# RecR Toprim Domain and an Antibody Fv: Reading Mutations at the Interface

The target is the Toprim domain of recombination protein RecR from *Methylorubrum extorquens*.

Target sequence: TTLVVVEDVSDLWALERSGAVKARYHVLGGVLSALDGVRPEHLTIARLVERAGEPGVKEIILALNATVDGQTTAHYVTESIKPFGLTVTRLAHGVP

Starting binder, an antibody Fv with each chain numbered sequentially: VH: QVQLVESGGGLVKPGGSLRLSCVSSGFTISDNSMSWVRQAPGGGLEWVANILEYVNFKYYVDSVKGRFTSSRDNTKNSLFLQLNSLRAEDTGIYYCTRDFGKDYNWGQGTLVTVSS VL: DVVLTQSPLSLPVILGQPASISCRSSQSLVNSNGKKYLNWFQQRPGQSPRRLIYKGSNRDSGVPERFSGSGSGTDFTLEISRVEAEDVGIYYCMQILLLPLTFGQGTKVEIK

Folding the sequences together gives this model.
Amino acid sequence: TTLVVVEDVSDLWALERSGAVKARYHVLGGVLSALDGVRPEHLTIARLVERAGEPGVKEIILALNATVDGQTTAHYVTESIKPFGLTVTRLAHGVP
Amino acid sequence: QVQLVESGGGLVKPGGSLRLSCVSSGFTISDNSMSWVRQAPGGGLEWVANILEYVNFKYYVDSVKGRFTSSRDNTKNSLFLQLNSLRAEDTGIYYCTRDFGKDYNWGQGTLVTVSS
Amino acid sequence: DVVLTQSPLSLPVILGQPASISCRSSQSLVNSNGKKYLNWFQQRPGQSPRRLIYKGSNRDSGVPERFSGSGSGTDFTLEISRVEAEDVGIYYCMQILLLPLTFGQGTKVEIK
Repeated sequence: TTLVVVEDVSDLWALERSGAVKARYHVLGGVLSALDGVRPEHLTIARLVERAGEPGVKEIILALNATVDGQTTAHYVTESIKPFGLTVTRLAHGVP
Repeated sequence: QVQLVESGGGLVKPGGSLRLSCVSSGFTISDNSMSWVRQAPGGGLEWVANILEYVNFKYYVDSVKGRFTSSRDNTKNSLFLQLNSLRAEDTGIYYCTRDFGKDYNWGQGTLVTVSS
Repeated sequence: DVVLTQSPLSLPVILGQPASISCRSSQSLVNSNGKKYLNWFQQRPGQSPRRLIYKGSNRDSGVPERFSGSGSGTDFTLEISRVEAEDVGIYYCMQILLLPLTFGQGTKVEIK
């Protein structure tokens, strides 16, 4: 199965409304940000790692913004789930 | 008191190599996004490379990709930039910077001159 | 790459008078969260740059109130309400939204 990772609920609604992907979603609750004081423990990354390790999960899609903070978050998540050997794909996100 | 100190600059011929170092005191490098920024003769600033906080993911501007390698050693609270296959246009003052934090910091810079 | 265009590139000023520097971005620097990803730096003669303004309008610690930042979208402005002798130097805008991080060309401020 495919697990689509989004920054917040509004991203989830945008993807659901488009009908483009029928997938399970994981909402991080934000992105890592040194300036805003958002650290890994403030996001649902630990729960994502648990979900990524579940049997049947084959692919993780990172639907995060292409900003510095989004890229930082995407890389952190990718490193955190690396031991599971999943296919990790990034969607290109524009800045609104 | 926060301080960033660069070293390792010098005069080198085209095609040569240098290794720049940046030692941090007053904050932990691994908790911060760190960058190298160079300033050409005449004043223009160019961001060259960074290492993102929490991971060793590195980004380079296209003009140095494949030639420059950034790294950090968290046990020494140090940042490094390996400069290979240097060209005249790489001449400038190289600063290490602490990006995006509450206390945004620049070092004093180290001069790299690439000349035959 | 995001291109930042500063105007003017050379700004002669009179002590005690206001000064204004413009920075125009090739694309919006406002994220979906409403935050503005543009910083302003000052480089005094012989010194390293220092940050003056972050996130469009927030003064960094120790920066005098005469410095202010404004703007949104693609157009940003740094203002000095009353220029002092210590304000000479080169001012740069920098976008921190997208990699590679990019700077404007710089604006040289000097006393007439």

Every structure and outcome here is computed, not measured: plausible, but untested in the laboratory.

## VL V30L and VL Y37W

How would V30L together with Y37W, both in CDR-L1 of VL, change the interaction with the target?

It is predicted to weaken it, so the starting design remains the best design so far. The model places neither version reliably against the target, so no contacts can be compared. Leu30 is slightly larger than Val30, while Trp37 is bulkier than Tyr37 and lacks its hydroxyl. Losing that hydroxyl may matter, but the pair cannot be separated.

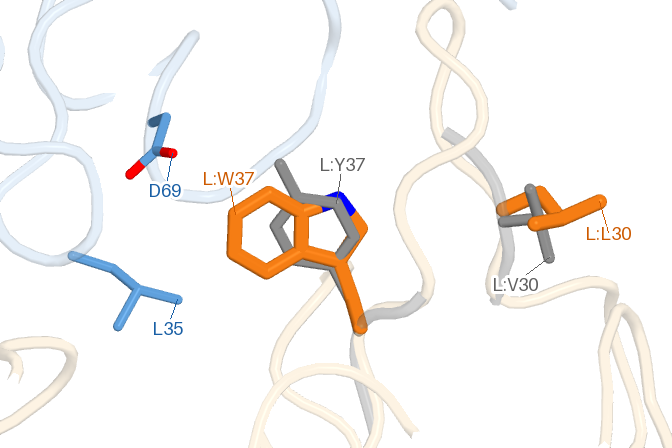
Close-up of VL V30L and Y37W, with the old side chains in gray, the new ones in orange, and the target's Leu35 and Asp69 in blue. Here and below, any dashes link polar atoms that lie close in one sampled model; the discussion ignores those that don't recur across predictions.

## VH Y54S

What happens to binding if we go with Y54S in CDR-H2 of VH?

Binding is predicted to get weaker, and Tyr54 stays. This mutation stands alone, so the loss belongs to it. Serine keeps a hydroxyl but gives up the aromatic ring, which suggests that the ring is what counts. With no dependable placement of the binder, that remains an inference from chemistry.

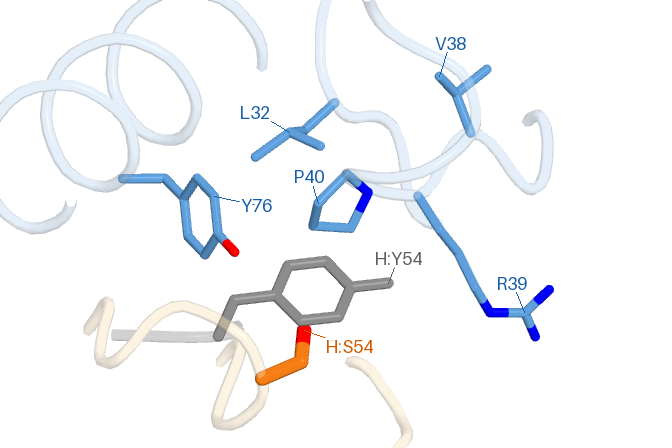
Close-up of VH Y54S with the target's Leu32, Val38, Arg39, Pro40 and Tyr76.

## VH V55I

Does V55I, the next position along CDR-H2 of VH, make this binder stickier to the target?

No, less sticky, according to the prediction; Val55 is kept. Isoleucine is just as nonpolar as valine and only slightly larger, so greasiness is not what changes. The extra bulk may fit poorly, though the uncertain pose offers no contacts to confirm it.

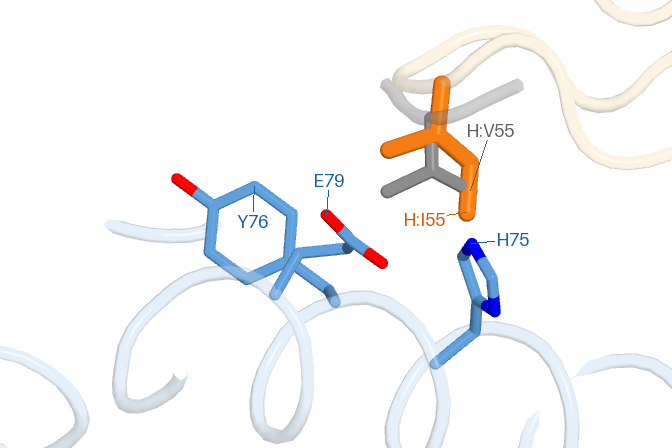
Close-up of VH V55I with the target's His75, Tyr76 and Glu79.

## VL V30A and VL Y37F

If the variant with V30A and Y37F in CDR-L1 of VL were made, would it lose grip on the target?

Yes, its grip is predicted to loosen, and neither mutation is carried forward. Ala30 is smaller than valine; Phe37 keeps the ring of tyrosine but drops the hydroxyl. Phenylalanine and tryptophan both lack that hydroxyl, and both appear in weaker pairs, so it may be useful. Position 30 changes each time too, which keeps the question open.

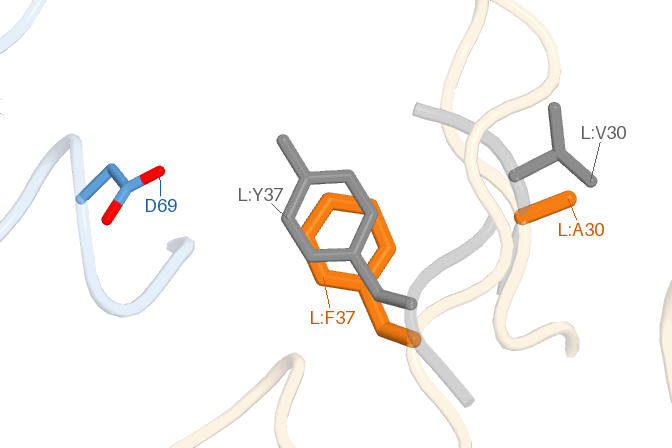
Close-up of VL V30A and Y37F with the target's Asp69.

## VH Y54M and VL K35I

Would one anticipate the variant with VH Y54M (CDR-H2) and VL K35I (CDR-L1) to bind the target less well than the best design so far?

Yes, weaker binding is predicted, and the starting design holds its place. Met54 is sizeable and nonpolar but not aromatic, in line with the idea that position 54 wants a ring. Ile35 removes a positive charge, which could also cost something. No trustworthy contacts exist to divide the blame.

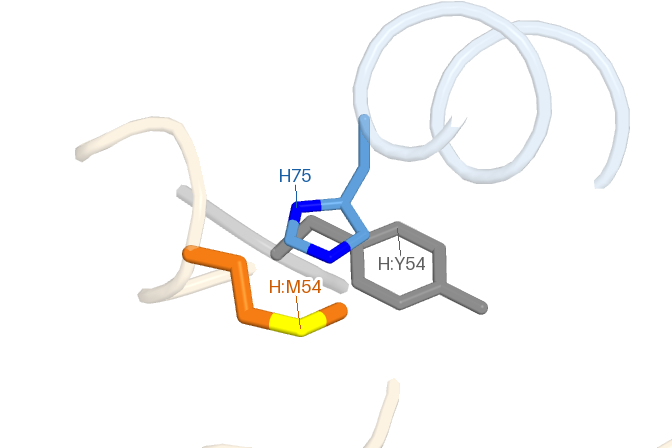
Close-up of VH Y54M, with the old binder laid onto the new pose, and the target's His75.

## VH G101A and VL L98V

How would VH G101A (CDR-H3) combined with VL L98V (CDR-L3) change the interaction with the target?

It likely wouldn't change it: the prediction is about level, and the best design so far is left as it was. Ala101 adds one methyl group, and Val98 is a slightly smaller nonpolar side chain than leucine. Both changes are modest, which may be why little shifts, although two opposing effects could also cancel.

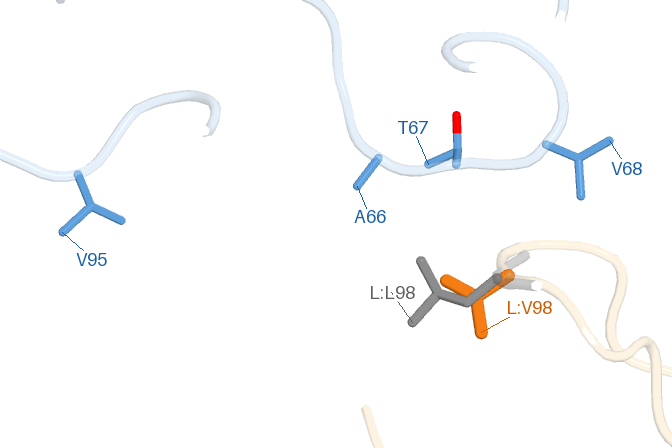
Close-up of VL L98V with the target's Ala66, Thr67, Val68 and Val95.

## VH N56E

What happens to binding if we go with N56E in CDR-H2 of VH?

It is predicted to get weaker, so Asn56 stays. The mutation swaps a neutral polar side chain for a negatively charged one of somewhat greater length. The new charge may be unwelcome, but the model shows no reliable contact for either residue, so the cause is unexplained.

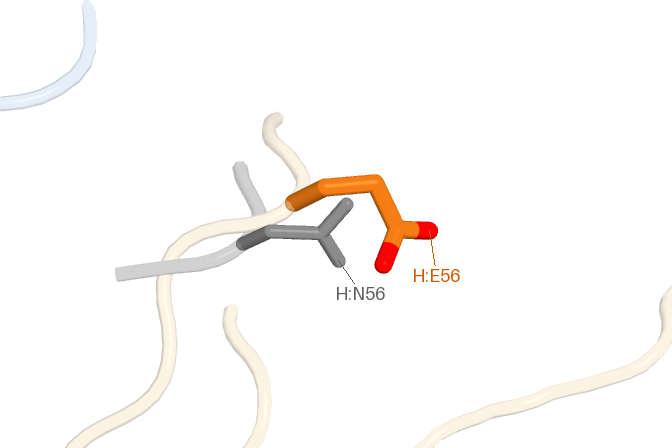
Close-up of VH N56E, where no target residue is close enough to be drawn.

## VL K35E and VL L97V

Does the pair K35E (CDR-L1) and L97V (CDR-L3), both in VL, make this binder stickier to the target?

No, less sticky, by prediction, and both original residues remain. Glu35 reverses the charge of lysine, while Val97 merely trims a nonpolar side chain. The charge reversal is the more drastic change and a reasonable suspect, but this step does not isolate it.

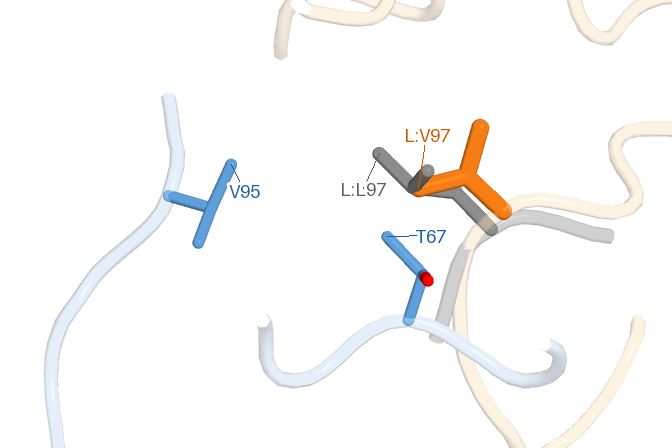
Close-up of VL L97V with the target's Thr67 and Val95.

## VH Y54T and VL Y54V

If the variant with Y54T in CDR-H2 of VH and Y54V in the framework of VL were made, would it lose grip on the target?

Yes, its grip is predicted to loosen, and the starting design is still the one to beat. The shared number is a coincidence: these are different positions on different chains. Each loses an aromatic ring. On VH, threonine resembles the serine that fared worse by itself, so the missing ring there probably contributes; the share due to VL is unknown.

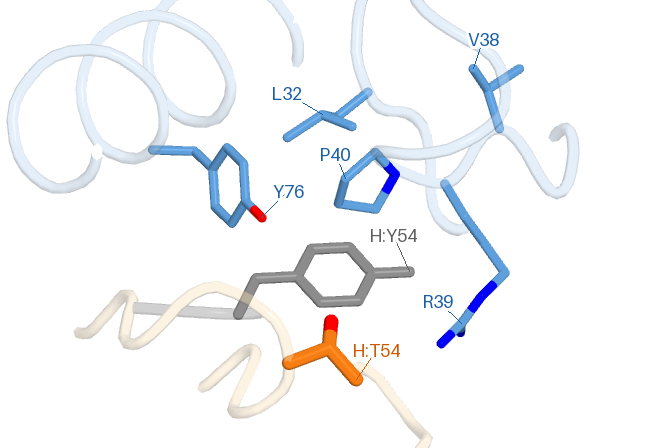
Close-up of VH Y54T with the target's Leu32, Val38, Arg39, Pro40 and Tyr76.

## VL S28W

Would one anticipate the S28W variant, changed in CDR-L1 of VL, to bind the target less well than the best design so far?

Yes, weaker binding is predicted, and Ser28 is retained. A small polar side chain gives way to a very large aromatic one. That bulk may be hard to accommodate, but without a settled pose no specific clash or lost contact can be named.

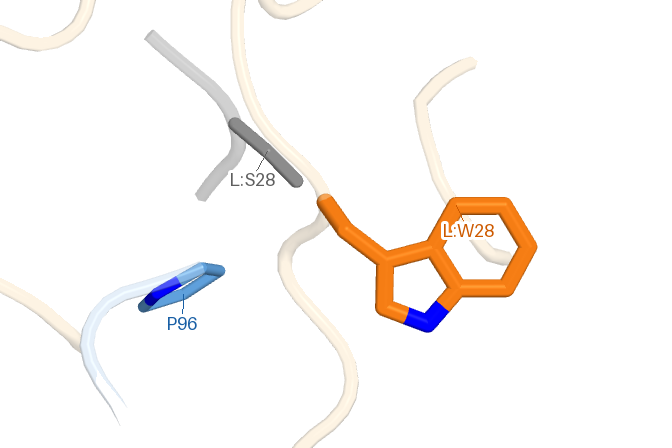
Close-up of VL S28W with the target's Pro96.

## VH E53T and VL L98F

How would VH E53T (CDR-H2) together with VL L98F (CDR-L3) change the interaction with the target?

It likely wouldn't change it; the predicted result is about equal, and neither mutation is adopted. Thr53 gives up a negative charge, and Phe98 is larger than leucine but still nonpolar. Position 98 may tolerate different nonpolar shapes, though a gain at one site could be hiding a loss at the other.

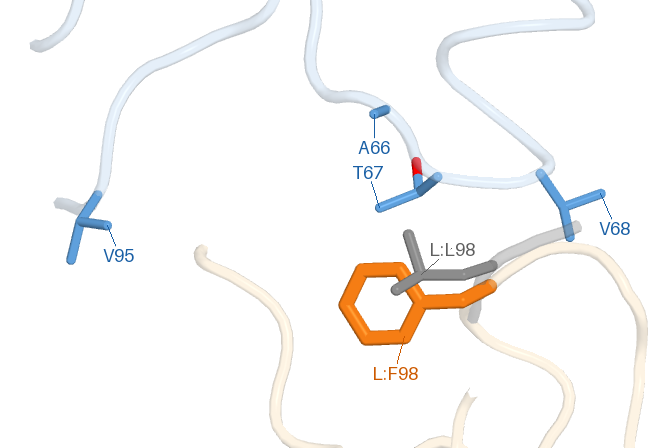
Close-up of VL L98F with the target's Ala66, Thr67, Val68 and Val95.

## VH V55I and VL V30I

What happens to binding if we go with VH V55I (CDR-H2) and VL V30I (CDR-L1) together?

Binding is predicted to get weaker, and both valines stay. Ile55 is also predicted to weaken binding without a partner, so its extra bulk can plausibly account for this result. Whether Ile30 adds to the harm, or does nothing, cannot be told.

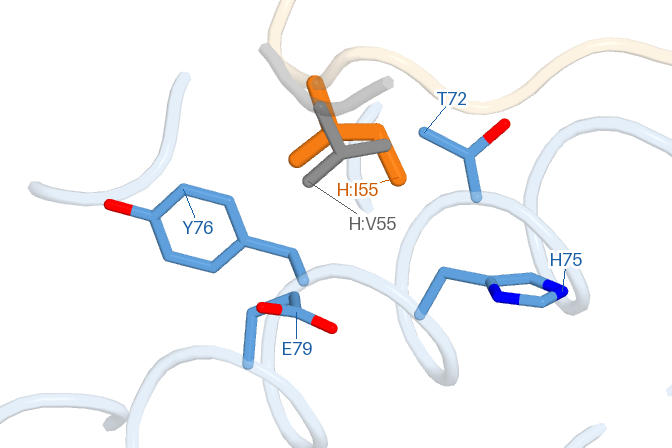
Close-up of VH V55I with the target's Thr72, His75, Tyr76 and Glu79.

## VH L52I and VL L98Q

Does the pair VH L52I (CDR-H2) and VL L98Q (CDR-L3) make this binder stickier to the target?

No, less sticky, the model predicts, and the starting design carries on. Ile52 only reshapes a nonpolar side chain, whereas Gln98 makes a nonpolar position polar. Since valine and phenylalanine at 98 sit in pairs that hold level, polarity there is a possible culprit, but not a proven one.

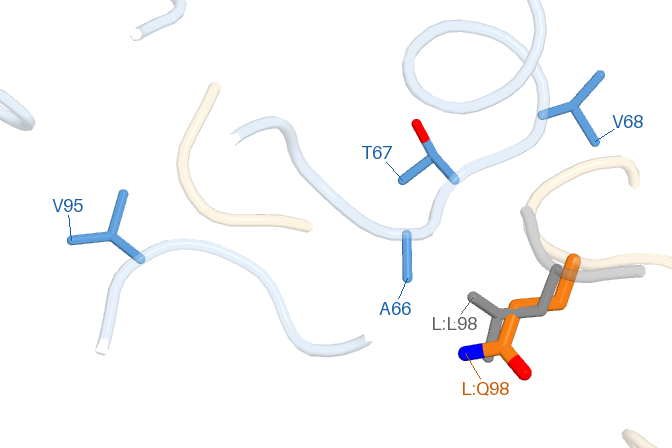
Close-up of VL L98Q with the target's Ala66, Thr67, Val68 and Val95.

## VH V55R and VH D99Q

If the variant with V55R (CDR-H2) and D99Q (CDR-H3), both in VH, were made, would it lose grip on the target?

No, its grip is predicted to tighten, and this pair becomes the best design so far. The earlier pose is unreliable, so only the new contacts can be read. The backbone of Arg55 hydrogen-bonds to the target's His75; the residue also lies against His75, Tyr76 and Glu79 and hydrogen-bonds to Ser80. Gln99 rests on Leu35, where a neutral side chain may suit better than a charged one. Credit is shared for now.

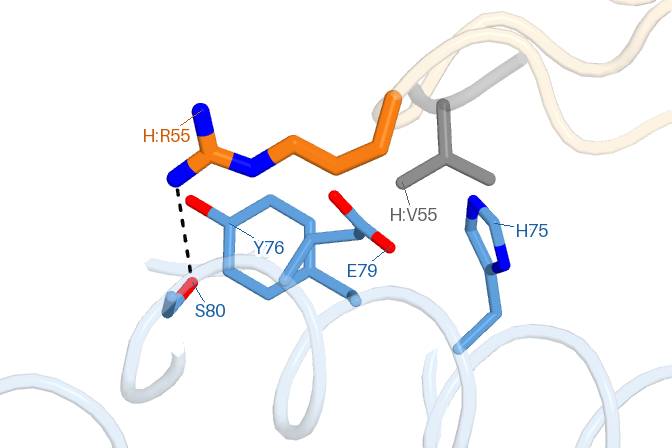
Close-up of VH V55R with the target's His75, Tyr76, Glu79 and Ser80.

## VH R55V

Would one anticipate the R55V variant, which restores valine in CDR-H2 of VH, to bind the target less well than the best design so far?

No; far better binding is predicted, and Val55 is carried forward. It keeps contact with His75 and Tyr76 but loses arginine's hydrogen bonds and its contact with Glu79. Elsewhere, the side chain of VH Glu53 gains a hydrogen bond to the backbone of Ala34 and touches Ala34 and Thr72, while Phe57 leaves Gln71 and Thr72 and Gln99 leaves Leu35. This mixed ledger does not fully explain so large a gain; a compact nonpolar residue may simply fit better. The design now differs from the start only by D99Q, so that mutation is predicted to help by itself.

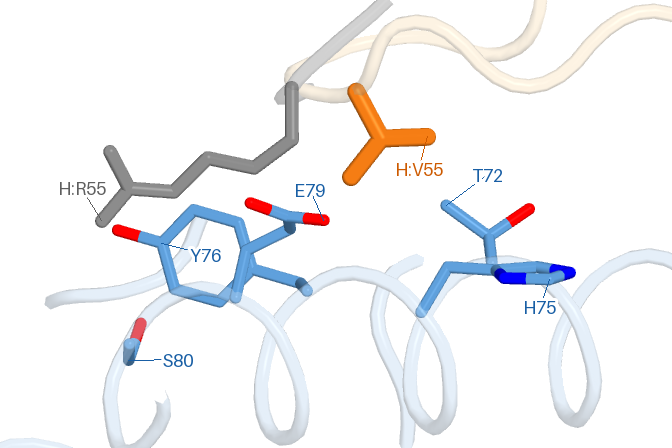
Close-up of VH R55V with the target's Thr72, His75, Tyr76, Glu79 and Ser80.

## VH L52Q and VH Y54F

How would L52Q and Y54F, both in CDR-H2 of VH, change the interaction with the target?

It is predicted to strengthen it, and both mutations are carried forward. Gln52 still touches Thr72, as Leu52 does, and adds a hydrogen bond to it, which its polar side chain makes possible. Phe54 keeps the aromatic ring against Pro40 and Tyr76, exchanging contact with Leu32 for Arg39. Elsewhere, VH Asp31 gains a salt bridge with Arg39 and Phe57 regains Gln71 and Thr72, while Glu53 loses Thr72. The two mutations share the credit.

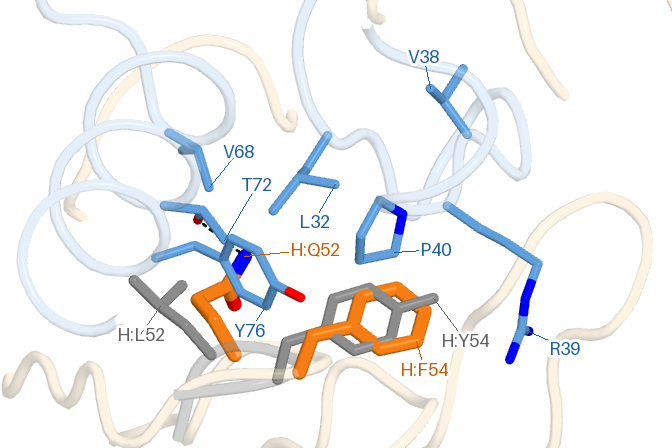
Close-up of VH L52Q and Y54F with the target's Leu32, Val38, Arg39, Pro40, Val68, Thr72 and Tyr76.

## The resulting design and what this target wants

The overall best design carries VH L52Q, Y54F and D99Q, and is predicted to bind far better than the start: VH: QVQLVESGGGLVKPGGSLRLSCVSSGFTISDNSMSWVRQAPGGGLEWVANIQEFVNFKYYVDSVKGRFTSSRDNTKNSLFLQLNSLRAEDTGIYYCTRQFGKDYNWGQGTLVTVSS VL: DVVLTQSPLSLPVILGQPASISCRSSQSLVNSNGKKYLNWFQQRPGQSPRRLIYKGSNRDSGVPERFSGSGSGTDFTLEISRVEAEDVGIYYCMQILLLPLTFGQGTKVEIK

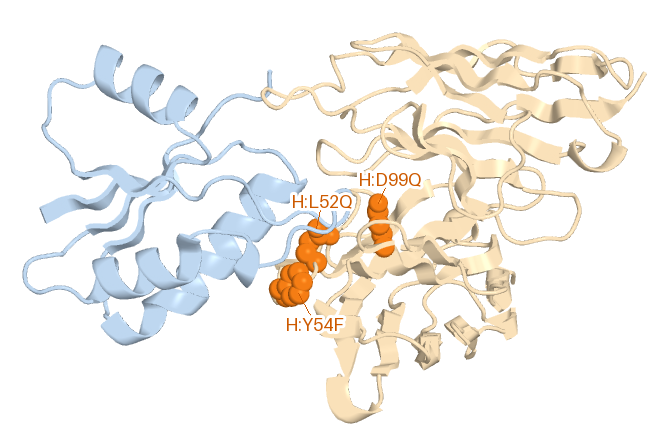
The whole final complex, with the target in pale blue, the binder in pale orange, and the side chains that differ from the start as orange spheres.

The predictions favor a CDR-H2 that mixes aromatic, compact and polar residues. Position 54 wants an aromatic ring against Arg39, Pro40 and Tyr76: serine alone does worse, as do the pairs containing methionine or threonine. Position 55 favors valine beside His75 and Tyr76, over both isoleucine and arginine. Gln52 suits Thr72, though its benefit is not separated from that of Phe54. Phe57 covers Gln71, Thr72 and His75, and Glu53 hydrogen-bonds to the backbone of Ala34, though a pair containing E53T holds level, so its importance is uncertain.

In CDR-H3, neutral Gln99 is favored over aspartate. It lies against Ala34, near Phe100, which covers Ala34, Gly37 and Arg39, and Gly101, which pairs backbone to backbone with Ala34.

Charge should match its partner: VH Asp31 meets Arg39, while VL Lys35 and Lys55 meet Asp36. Removing or reversing the charge of Lys35 appears only in weaker pairs, so keeping it is prudent rather than proven. VL Tyr37 and Ile96 rest on Leu35, and the leucines at 97, 98 and 99 line Thr67 and Val68, with the backbone of Leu97 also bonding to that of Val68. Nonpolar residues look safest at 98.

What to avoid, on these predictions, is losing the ring at VH 54, enlarging VH 55, adding a negative charge at VH 56, or placing tryptophan at VL 28.